Target: Sel1 repeat family protein, from Acinetobacter (the sequence may be one domain of it)

Target sequence: MASKQEDASAQNALGIIYLRGLGGDKDLSKGEYYYRLAANKNHENAQLQLALILLNSKKSNNLKEAKEWLEKASLNGNIEAKDKLREIENK

Starting binder: SALKELRKFAEKLFEKYEEAKEKGDPEKAKKYKPQFKQTIMAIAYLSLRLEAKRKKKKGGKGKKDEKELKKLLQ

The predicted pose of the binder on its target:
């Protein structure tokens, strides 16, 4: 029970470390990888960050996936995700 | 650098934690988790201090990095 959420928090932290290059070079692939693991465990920040990564890509399939992650993060109470989803829908 | 070594150490600790959980060894998992968390906190604090120092010398702005690092501390 609590162990799954603790794993998600650790994976979210590794996502931040790799995406931001904390302690080394940025590694967008590892950042996305760890964010995806945490997002699948319902971690709200990881869901937001994964969506932002997908939105920054130019691939059309990634837009649909990004919206799905933003919806999940918004349902988990993430205000940034709610605002971003609203922004995308107004276009 | 010391920050690079901390990042490698955090990766190693997380791998050992995952390994202990997979093998069903909760005593080892309990051992590695707090060490991993402490290492993550150290990376965050050192990165924030280095960013503040670099900003002071170069006059740049790193405010978004600070928001992301605060999420690590929770």

Every structure and every binding outcome below is computed by a model; none has been measured in an experiment.

## Trial 1: position 11

In the computational model, does the replacement E to R at position 11, on the binder's first helix, tighten or loosen the complex with the target?

Prediction: It loosens the complex, by a plain margin.

In the starting design, the binder's E11 hydrogen-bonds to the target's Y18 and rests against its ring. With R11, the model finds no placement it can trust, so there are no new contacts to read. The likely reason is that the longer, oppositely charged side chain cannot take over E11's role beside Y18. The starting design remains the current lead.

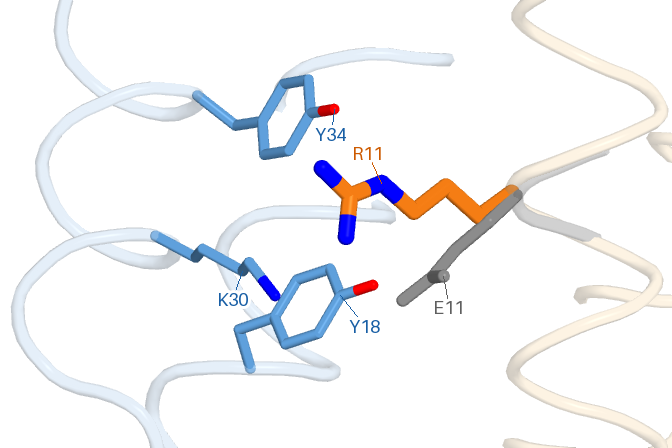
Close-up of E11R, with the old side chain in gray, the new one in orange, and target residues Y18, K30 and Y34 in blue. In every panel, a dashed line is a polar contact in that particular model; the discussion ignores those that don't recur across predictions.

## Trial 2: position 43

Describe the binding consequence of the replacement I to Y at position 43, on the binder's second helix.

Prediction: Decline, and a large one.

I43 is a compact, greasy side chain that sits against the target's I17 and L22. Once tyrosine takes its place, the binder no longer settles reliably on the target in the model. Tyrosine is bulkier and carries a polar hydroxyl, so it probably suits this greasy spot poorly. The starting design is still the current lead.

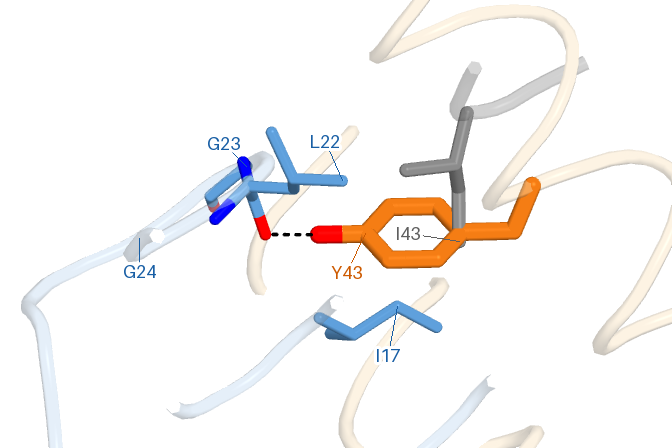
Close-up of I43Y near target residues I17, L22, G23 and G24.

## Trial 3: position 65

Identify the impact of the replacement D to Q at position 65, on the binder's third helix, on the predicted binding strength.

Prediction: Binding strength increases, by a large margin.

D65 forms a salt bridge with the target's R20, while Q65 makes only slight contact with it. The local change therefore doesn't explain the gain. Other contacts shift too: the binder's L3 now reaches the target's L22, and K71 packs on N45 and hydrogen-bonds through its backbone to N12. F14 loses Q11, I43 loses L22, and E18 is no longer close to the like-charged D7. These shifts may contribute, but the model doesn't separate their effects. The design with Q65 becomes the current lead.

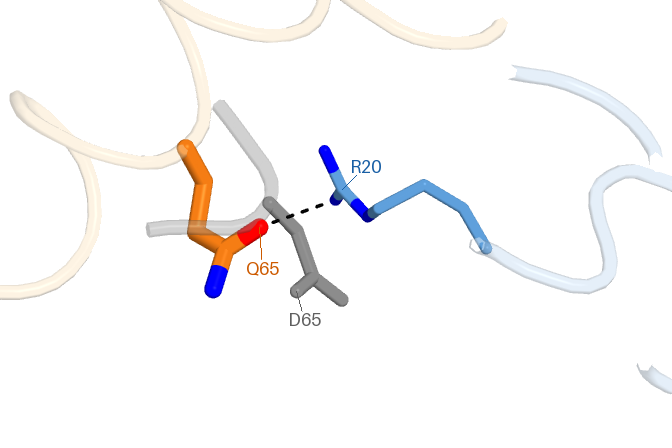
Close-up of D65Q beside target residue R20.

## Trial 4: position 36

Is predicted binding to the target preserved when F is replaced by Y at position 36, on the binder's second helix?

Prediction: No, it's greatly reduced.

F36 packs on two greasy target residues, A10 and L14. Y36 keeps A10 but loses L14. Nearby, the binder's F14 trades A10 for Q11, and L3 lets go of L22. A new salt bridge between the binder's E11 and the target's K30 doesn't make up for this. The added hydroxyl is probably unwelcome in such greasy surroundings. The current lead keeps F36.

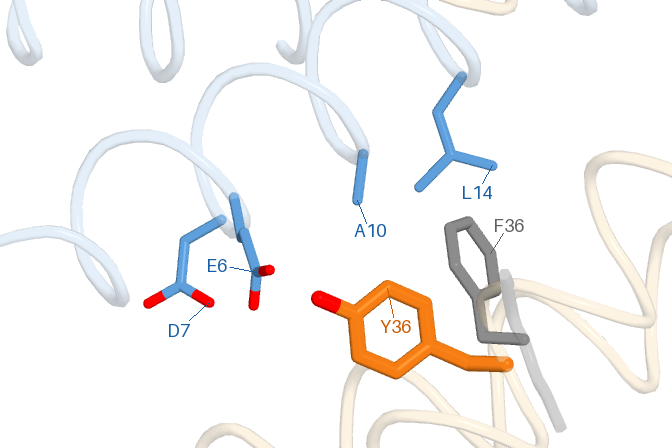
Close-up of F36Y near target residues E6, D7, A10 and L14.

## Trial 5: position 68

In the computational model, does the replacement E to V at position 68, on the binder's third helix, tighten or loosen the complex?

Prediction: It loosens the complex, by a large margin.

In the current lead, E68 forms a salt bridge with the target's R20. V68 still touches R20, but it has no charge to offer, and the lost attraction is a likely part of the cost. Farther away, the binder's L3 and L69 both lose L22, and I40 loses A13, while I43 gains I17. The current lead keeps E68.

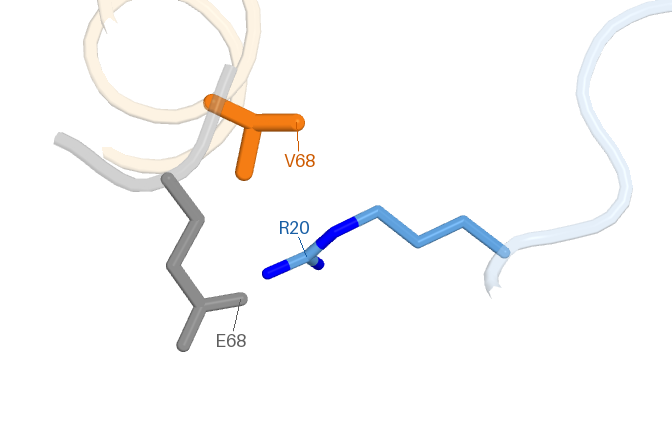
Close-up of E68V beside target residue R20.

## Trial 6: position 7

Describe the binding consequence of the replacement R to F at position 7, on the binder's first helix.

Prediction: Decline, again a large one.

R7 does several jobs at once. It packs on the target's I17, Y18, G23 and G24, and its side chain hydrogen-bonds to the backbone of L22 and D25. With F7 the model can't place the binder with confidence. Phenylalanine can pack, but its side chain can't form hydrogen bonds, which may be what is missed here. R7 stays in the current lead.

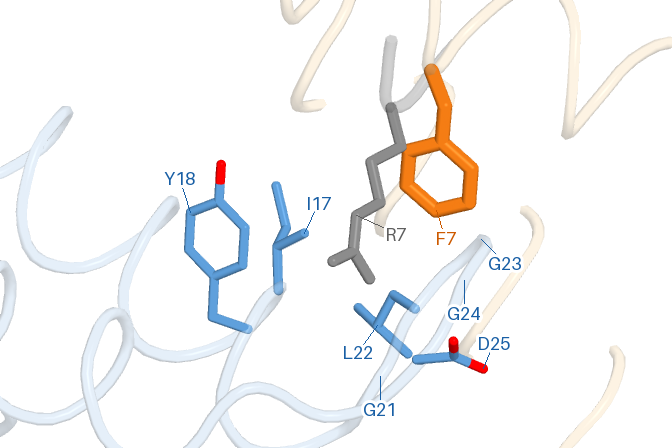
Close-up of R7F, with the variant laid onto the earlier design's pose, near target residues I17, Y18, G21, L22, G23, G24 and D25.

## Trial 7: position 3

Identify the impact of the replacement L to Q at position 3, near the start of the binder's first helix, on the predicted binding strength.

Prediction: Binding strength decreases, by a large margin.

L3 packs on the target's L22 and G23. Q3 holds on to G23 but loses L22, plausibly because a polar side chain is a poorer partner for a greasy leucine. Elsewhere, the binder's F14 loses Y34, I40 loses A13, and K71 loses its backbone hydrogen bond to N12. The current lead keeps L3.

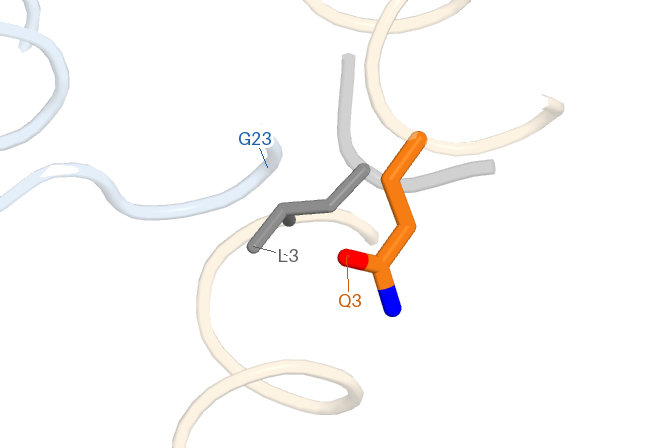
Close-up of L3Q, with the old binder laid onto the new pose, near target residue G23.

## Trial 8: position 7 again

Is predicted binding preserved when R is replaced by K at position 7?

Prediction: No, it's greatly reduced.

This replacement keeps the positive charge of R7, yet the model again gives no dependable placement on the target. Charge alone therefore doesn't seem to be enough. Arginine has a larger, flatter end group that can form more hydrogen bonds, which fits its contacts with the glycines and the backbone of L22 and D25. R7 remains in the current lead.

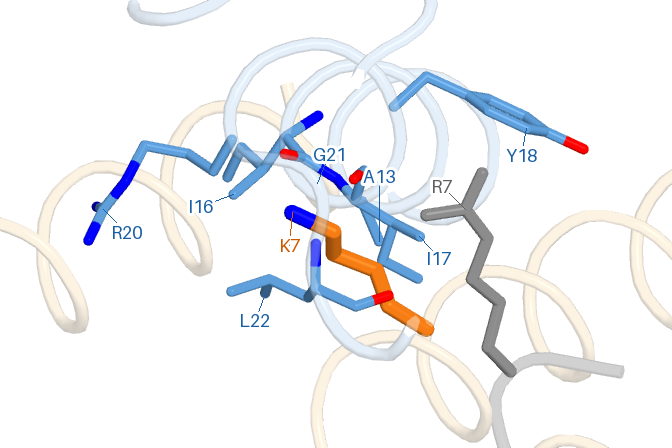
Close-up of R7K, with the variant laid onto the earlier design's pose, near target residues A13, I16, I17, Y18, R20, G21 and L22.

## Trial 9: position 11 again

In the computational model, does the replacement E to A at position 11 tighten or loosen the complex?

Prediction: It loosens the complex, by a large margin.

E11 hydrogen-bonds to the target's Y18 and packs on it. A11 has neither the length nor the polar group to do the same, and the modelled binder loses its reliable placement. Position 11 has now been tried with a large basic side chain and a small neutral one, and neither stands in for glutamate. The current lead is unchanged.

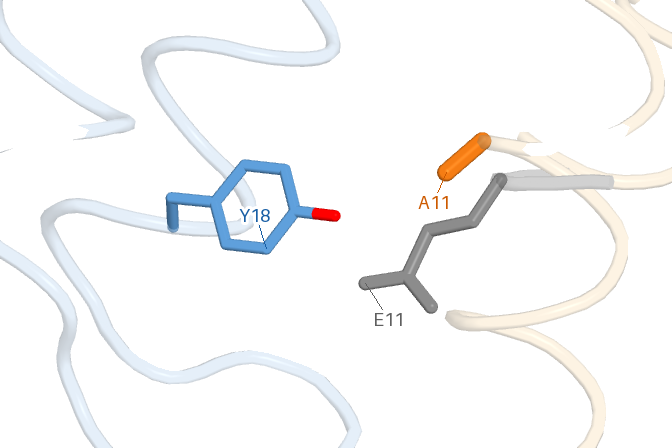
Close-up of E11A beside target residue Y18.

## Trial 10: position 14

Describe the binding consequence of the replacement F to L at position 14, on the binder's first helix.

Prediction: Decline, by a large margin.

The binder's F14 packs on the target's A10, L14 and Y34. With leucine there, contact with the target's L14 and Y34 survives but A10 is lost. Leucine is greasy too, but it is smaller and has no aromatic ring, so it probably fills the space less well. The binder's Y17 also stops packing on D7, and K71 loses its backbone hydrogen bond to N12. The current lead keeps F14.

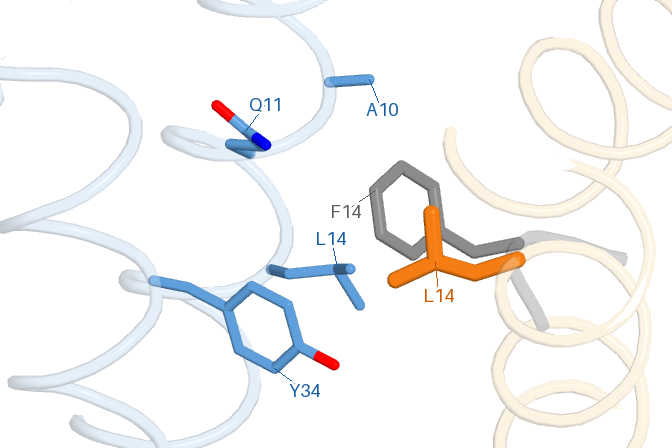
Close-up of F14L near target residues A10, Q11, L14 and Y34.

## Trial 11: position 7 once more

Identify the impact of the replacement R to N at position 7 on the predicted binding strength.

Prediction: Binding strength decreases, by a large margin.

Asparagine can form hydrogen bonds, but it is short and uncharged. As with phenylalanine and lysine, the model can't settle the binder on the target. Taken together, the three replacements suggest that position 7 needs arginine's reach and hydrogen bonding in one side chain. R7 stays in the current lead.

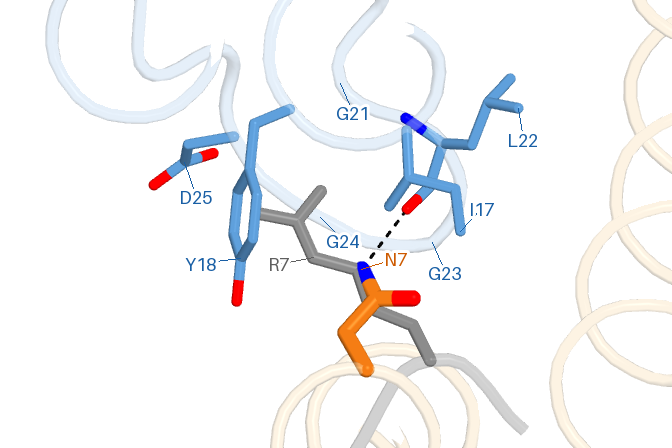
Close-up of R7N near target residues I17, Y18, G21, L22, G23, G24 and D25.

## Trial 12: position 21

Is predicted binding preserved when K is replaced by H at position 21, toward the far end of the binder's first helix?

Prediction: No, it's greatly reduced.

K21 forms a salt bridge with the target's D7, and H21 makes no lasting contact with the target. Histidine is shorter and often uncharged, which probably explains the lost pairing. Other contacts move as well: the binder's L3 and L69 lose L22, while S47 gains it and I43 gains I17. K21 stays in the current lead.

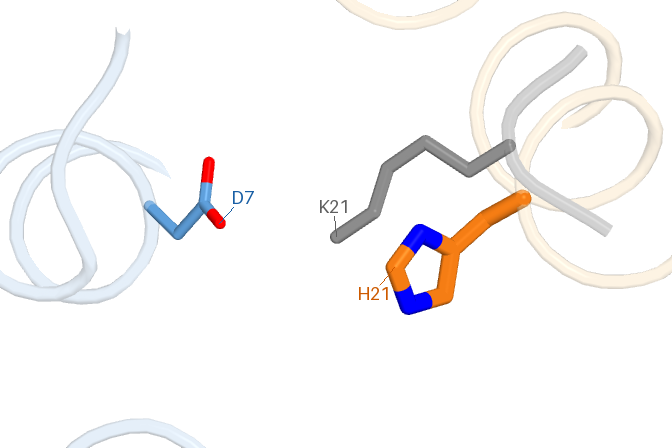
Close-up of K21H beside target residue D7.

## Trial 13: position 14 again

In the computational model, does the replacement F to Y at position 14 tighten or loosen the complex?

Prediction: It tightens the complex, by a plain margin.

Y14 keeps all of F14's packing, on the target's A10, L14 and Y34, and adds a hydrogen bond to Q11. The likely benefit is that the ring stays and its new hydroxyl finds a polar partner. At position 36, the same exchange cost a greasy contact instead. The design with Y14 and Q65 is now the current lead.

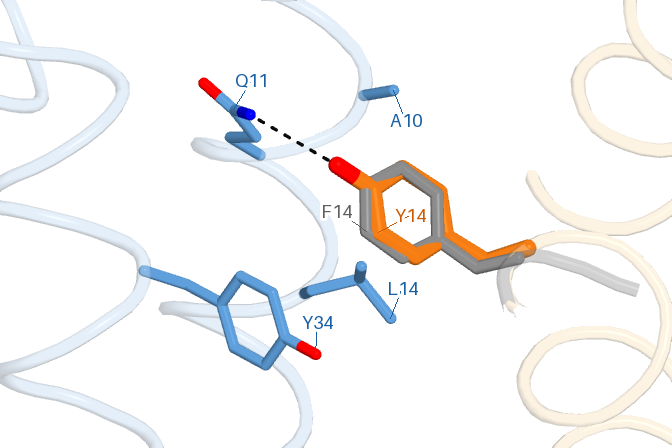
Close-up of F14Y near target residues A10, Q11, L14 and Y34.

## Trial 14: position 62

Describe the binding consequence of the replacement G to L at position 62, on the binder's third helix.

Prediction: Decline, by a plain margin.

Neither G62 nor L62 has a steady contact with the target, yet the whole binder shifts in the model. E68 loses its salt bridge with R20, L3 loses L22, and I40 swaps A13 for I17. I43 gains I17 and L22. The added bulk may disturb the binder itself, though the contacts don't show how. The current lead keeps G62.

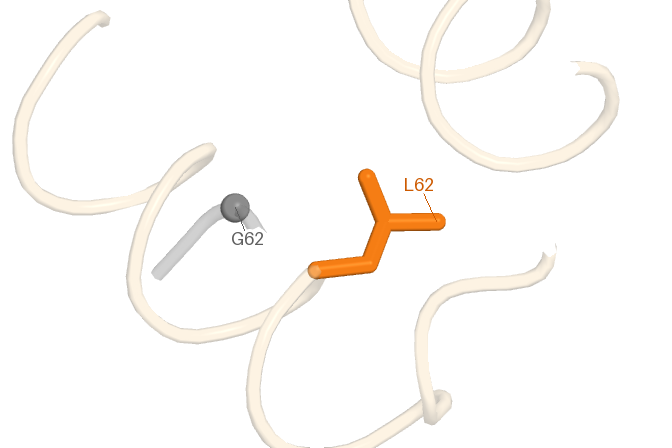
Close-up of G62L, with the old binder laid onto the new pose and no target residue near enough to be drawn.

## Trial 15: position 33

Identify the impact of the replacement K to M at position 33, on the binder's second helix, on the predicted binding strength.

Prediction: Binding strength increases, by a plain margin.

K33 packs on the target's E6 and forms a salt bridge with it. M33 gives that up and packs on A2 and A10 instead. The inference is that greasy contact with these alanines is worth more here than the surface charge pair. The current lead now carries Y14, M33 and Q65.

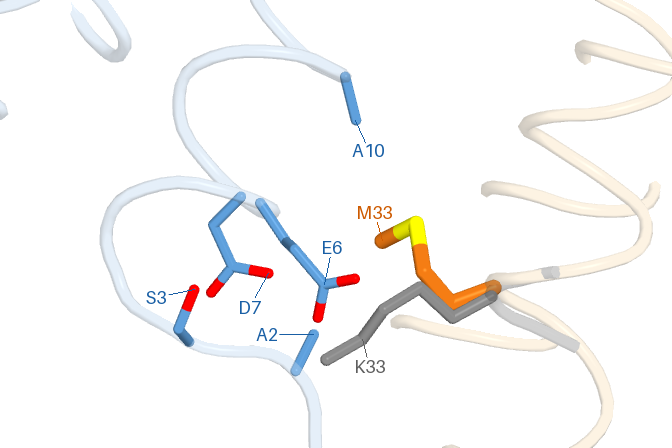
Close-up of K33M near target residues A2, S3, E6, D7 and A10.

## Trial 16: position 69

Is predicted binding preserved when L is replaced by M at position 69, on the binder's third helix?

Prediction: No, it's reduced, by a plain margin.

L69 packs on the target's L22, and so does M69. The listed contacts therefore don't explain the drop. Methionine is more flexible than leucine, which may matter, but that is only a guess. L69 stays in the current lead.

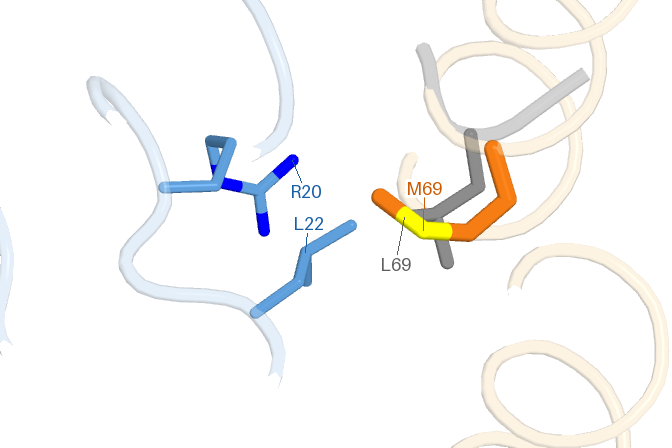
Close-up of L69M near target residues R20 and L22.

## Trial 17: position 4

In the computational model, does the replacement K to Q at position 4, on the binder's first helix, tighten or loosen the complex?

Prediction: Neither; the modelled complex is about as strong as before.

K4 only grazes the target's G23, while Q4 packs on it. That small gain brings no clear benefit, perhaps because glycine offers so little surface to hold. The current lead keeps K4.

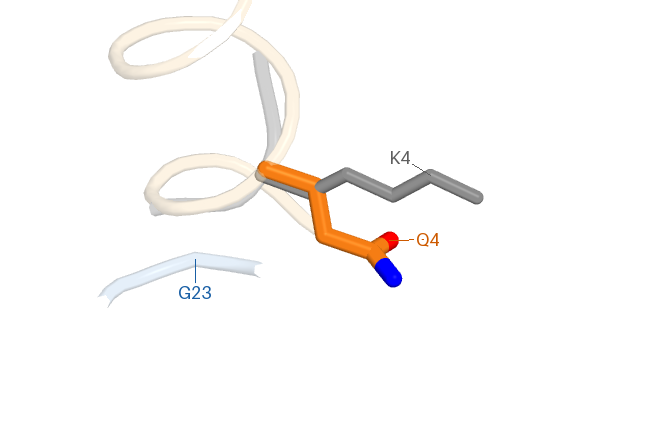
Close-up of K4Q beside target residue G23.

## The best design and what this target wants

The overall best is the starting design with three replacements: F to Y at position 14, K to M at position 33, and D to Q at position 65. It is predicted to bind far better than the start.

Final binder: SALKELRKFAEKLYEKYEEAKEKGDPEKAKKYMPQFKQTIMAIAYLSLRLEAKRKKKKGGKGKKQEKELKKLLQ

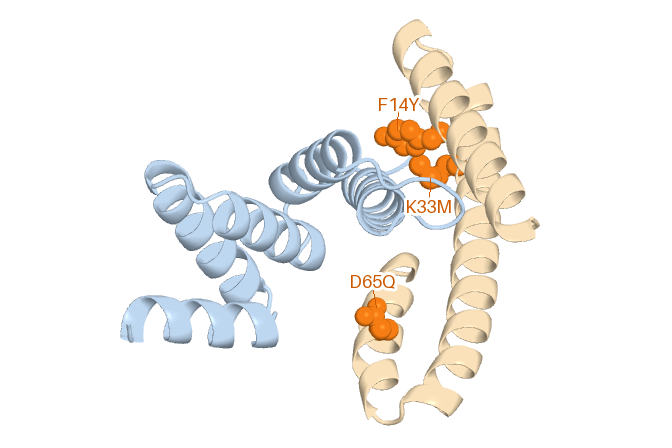
The whole final complex, with the target in pale blue, the binder in pale orange, and the side chains that differ from the start as orange spheres.

The predictions favor a binder whose first helix does much of the work. Position 7 wants arginine, since lysine, asparagine and phenylalanine all fail there. Position 11 wants glutamate for the target's Y18, and position 21 wants lysine for D7. Position 3 wants a greasy side chain for L22.

Aromatic rings suit positions 14 and 36, but with different edges. Tyrosine pays off at 14, where Q11 can meet its hydroxyl, while 36 prefers plain phenylalanine against A10 and L14. Position 33 favors greasy methionine near A2 and A10, and position 43 favors isoleucine over tyrosine.

On the third helix, glutamate at 68 is worth keeping for R20. Glutamine is better than aspartate at 65, for reasons the contacts leave open. Leucine at 69 and glycine at 62 are also best left alone, while position 4 tolerates change.

What to avoid, then, is trading away the charged or hydrogen-bonding side chains that meet Y18, D7, R20 and the loop around L22 to D25, or placing polar groups against greasy residues where they have no partner.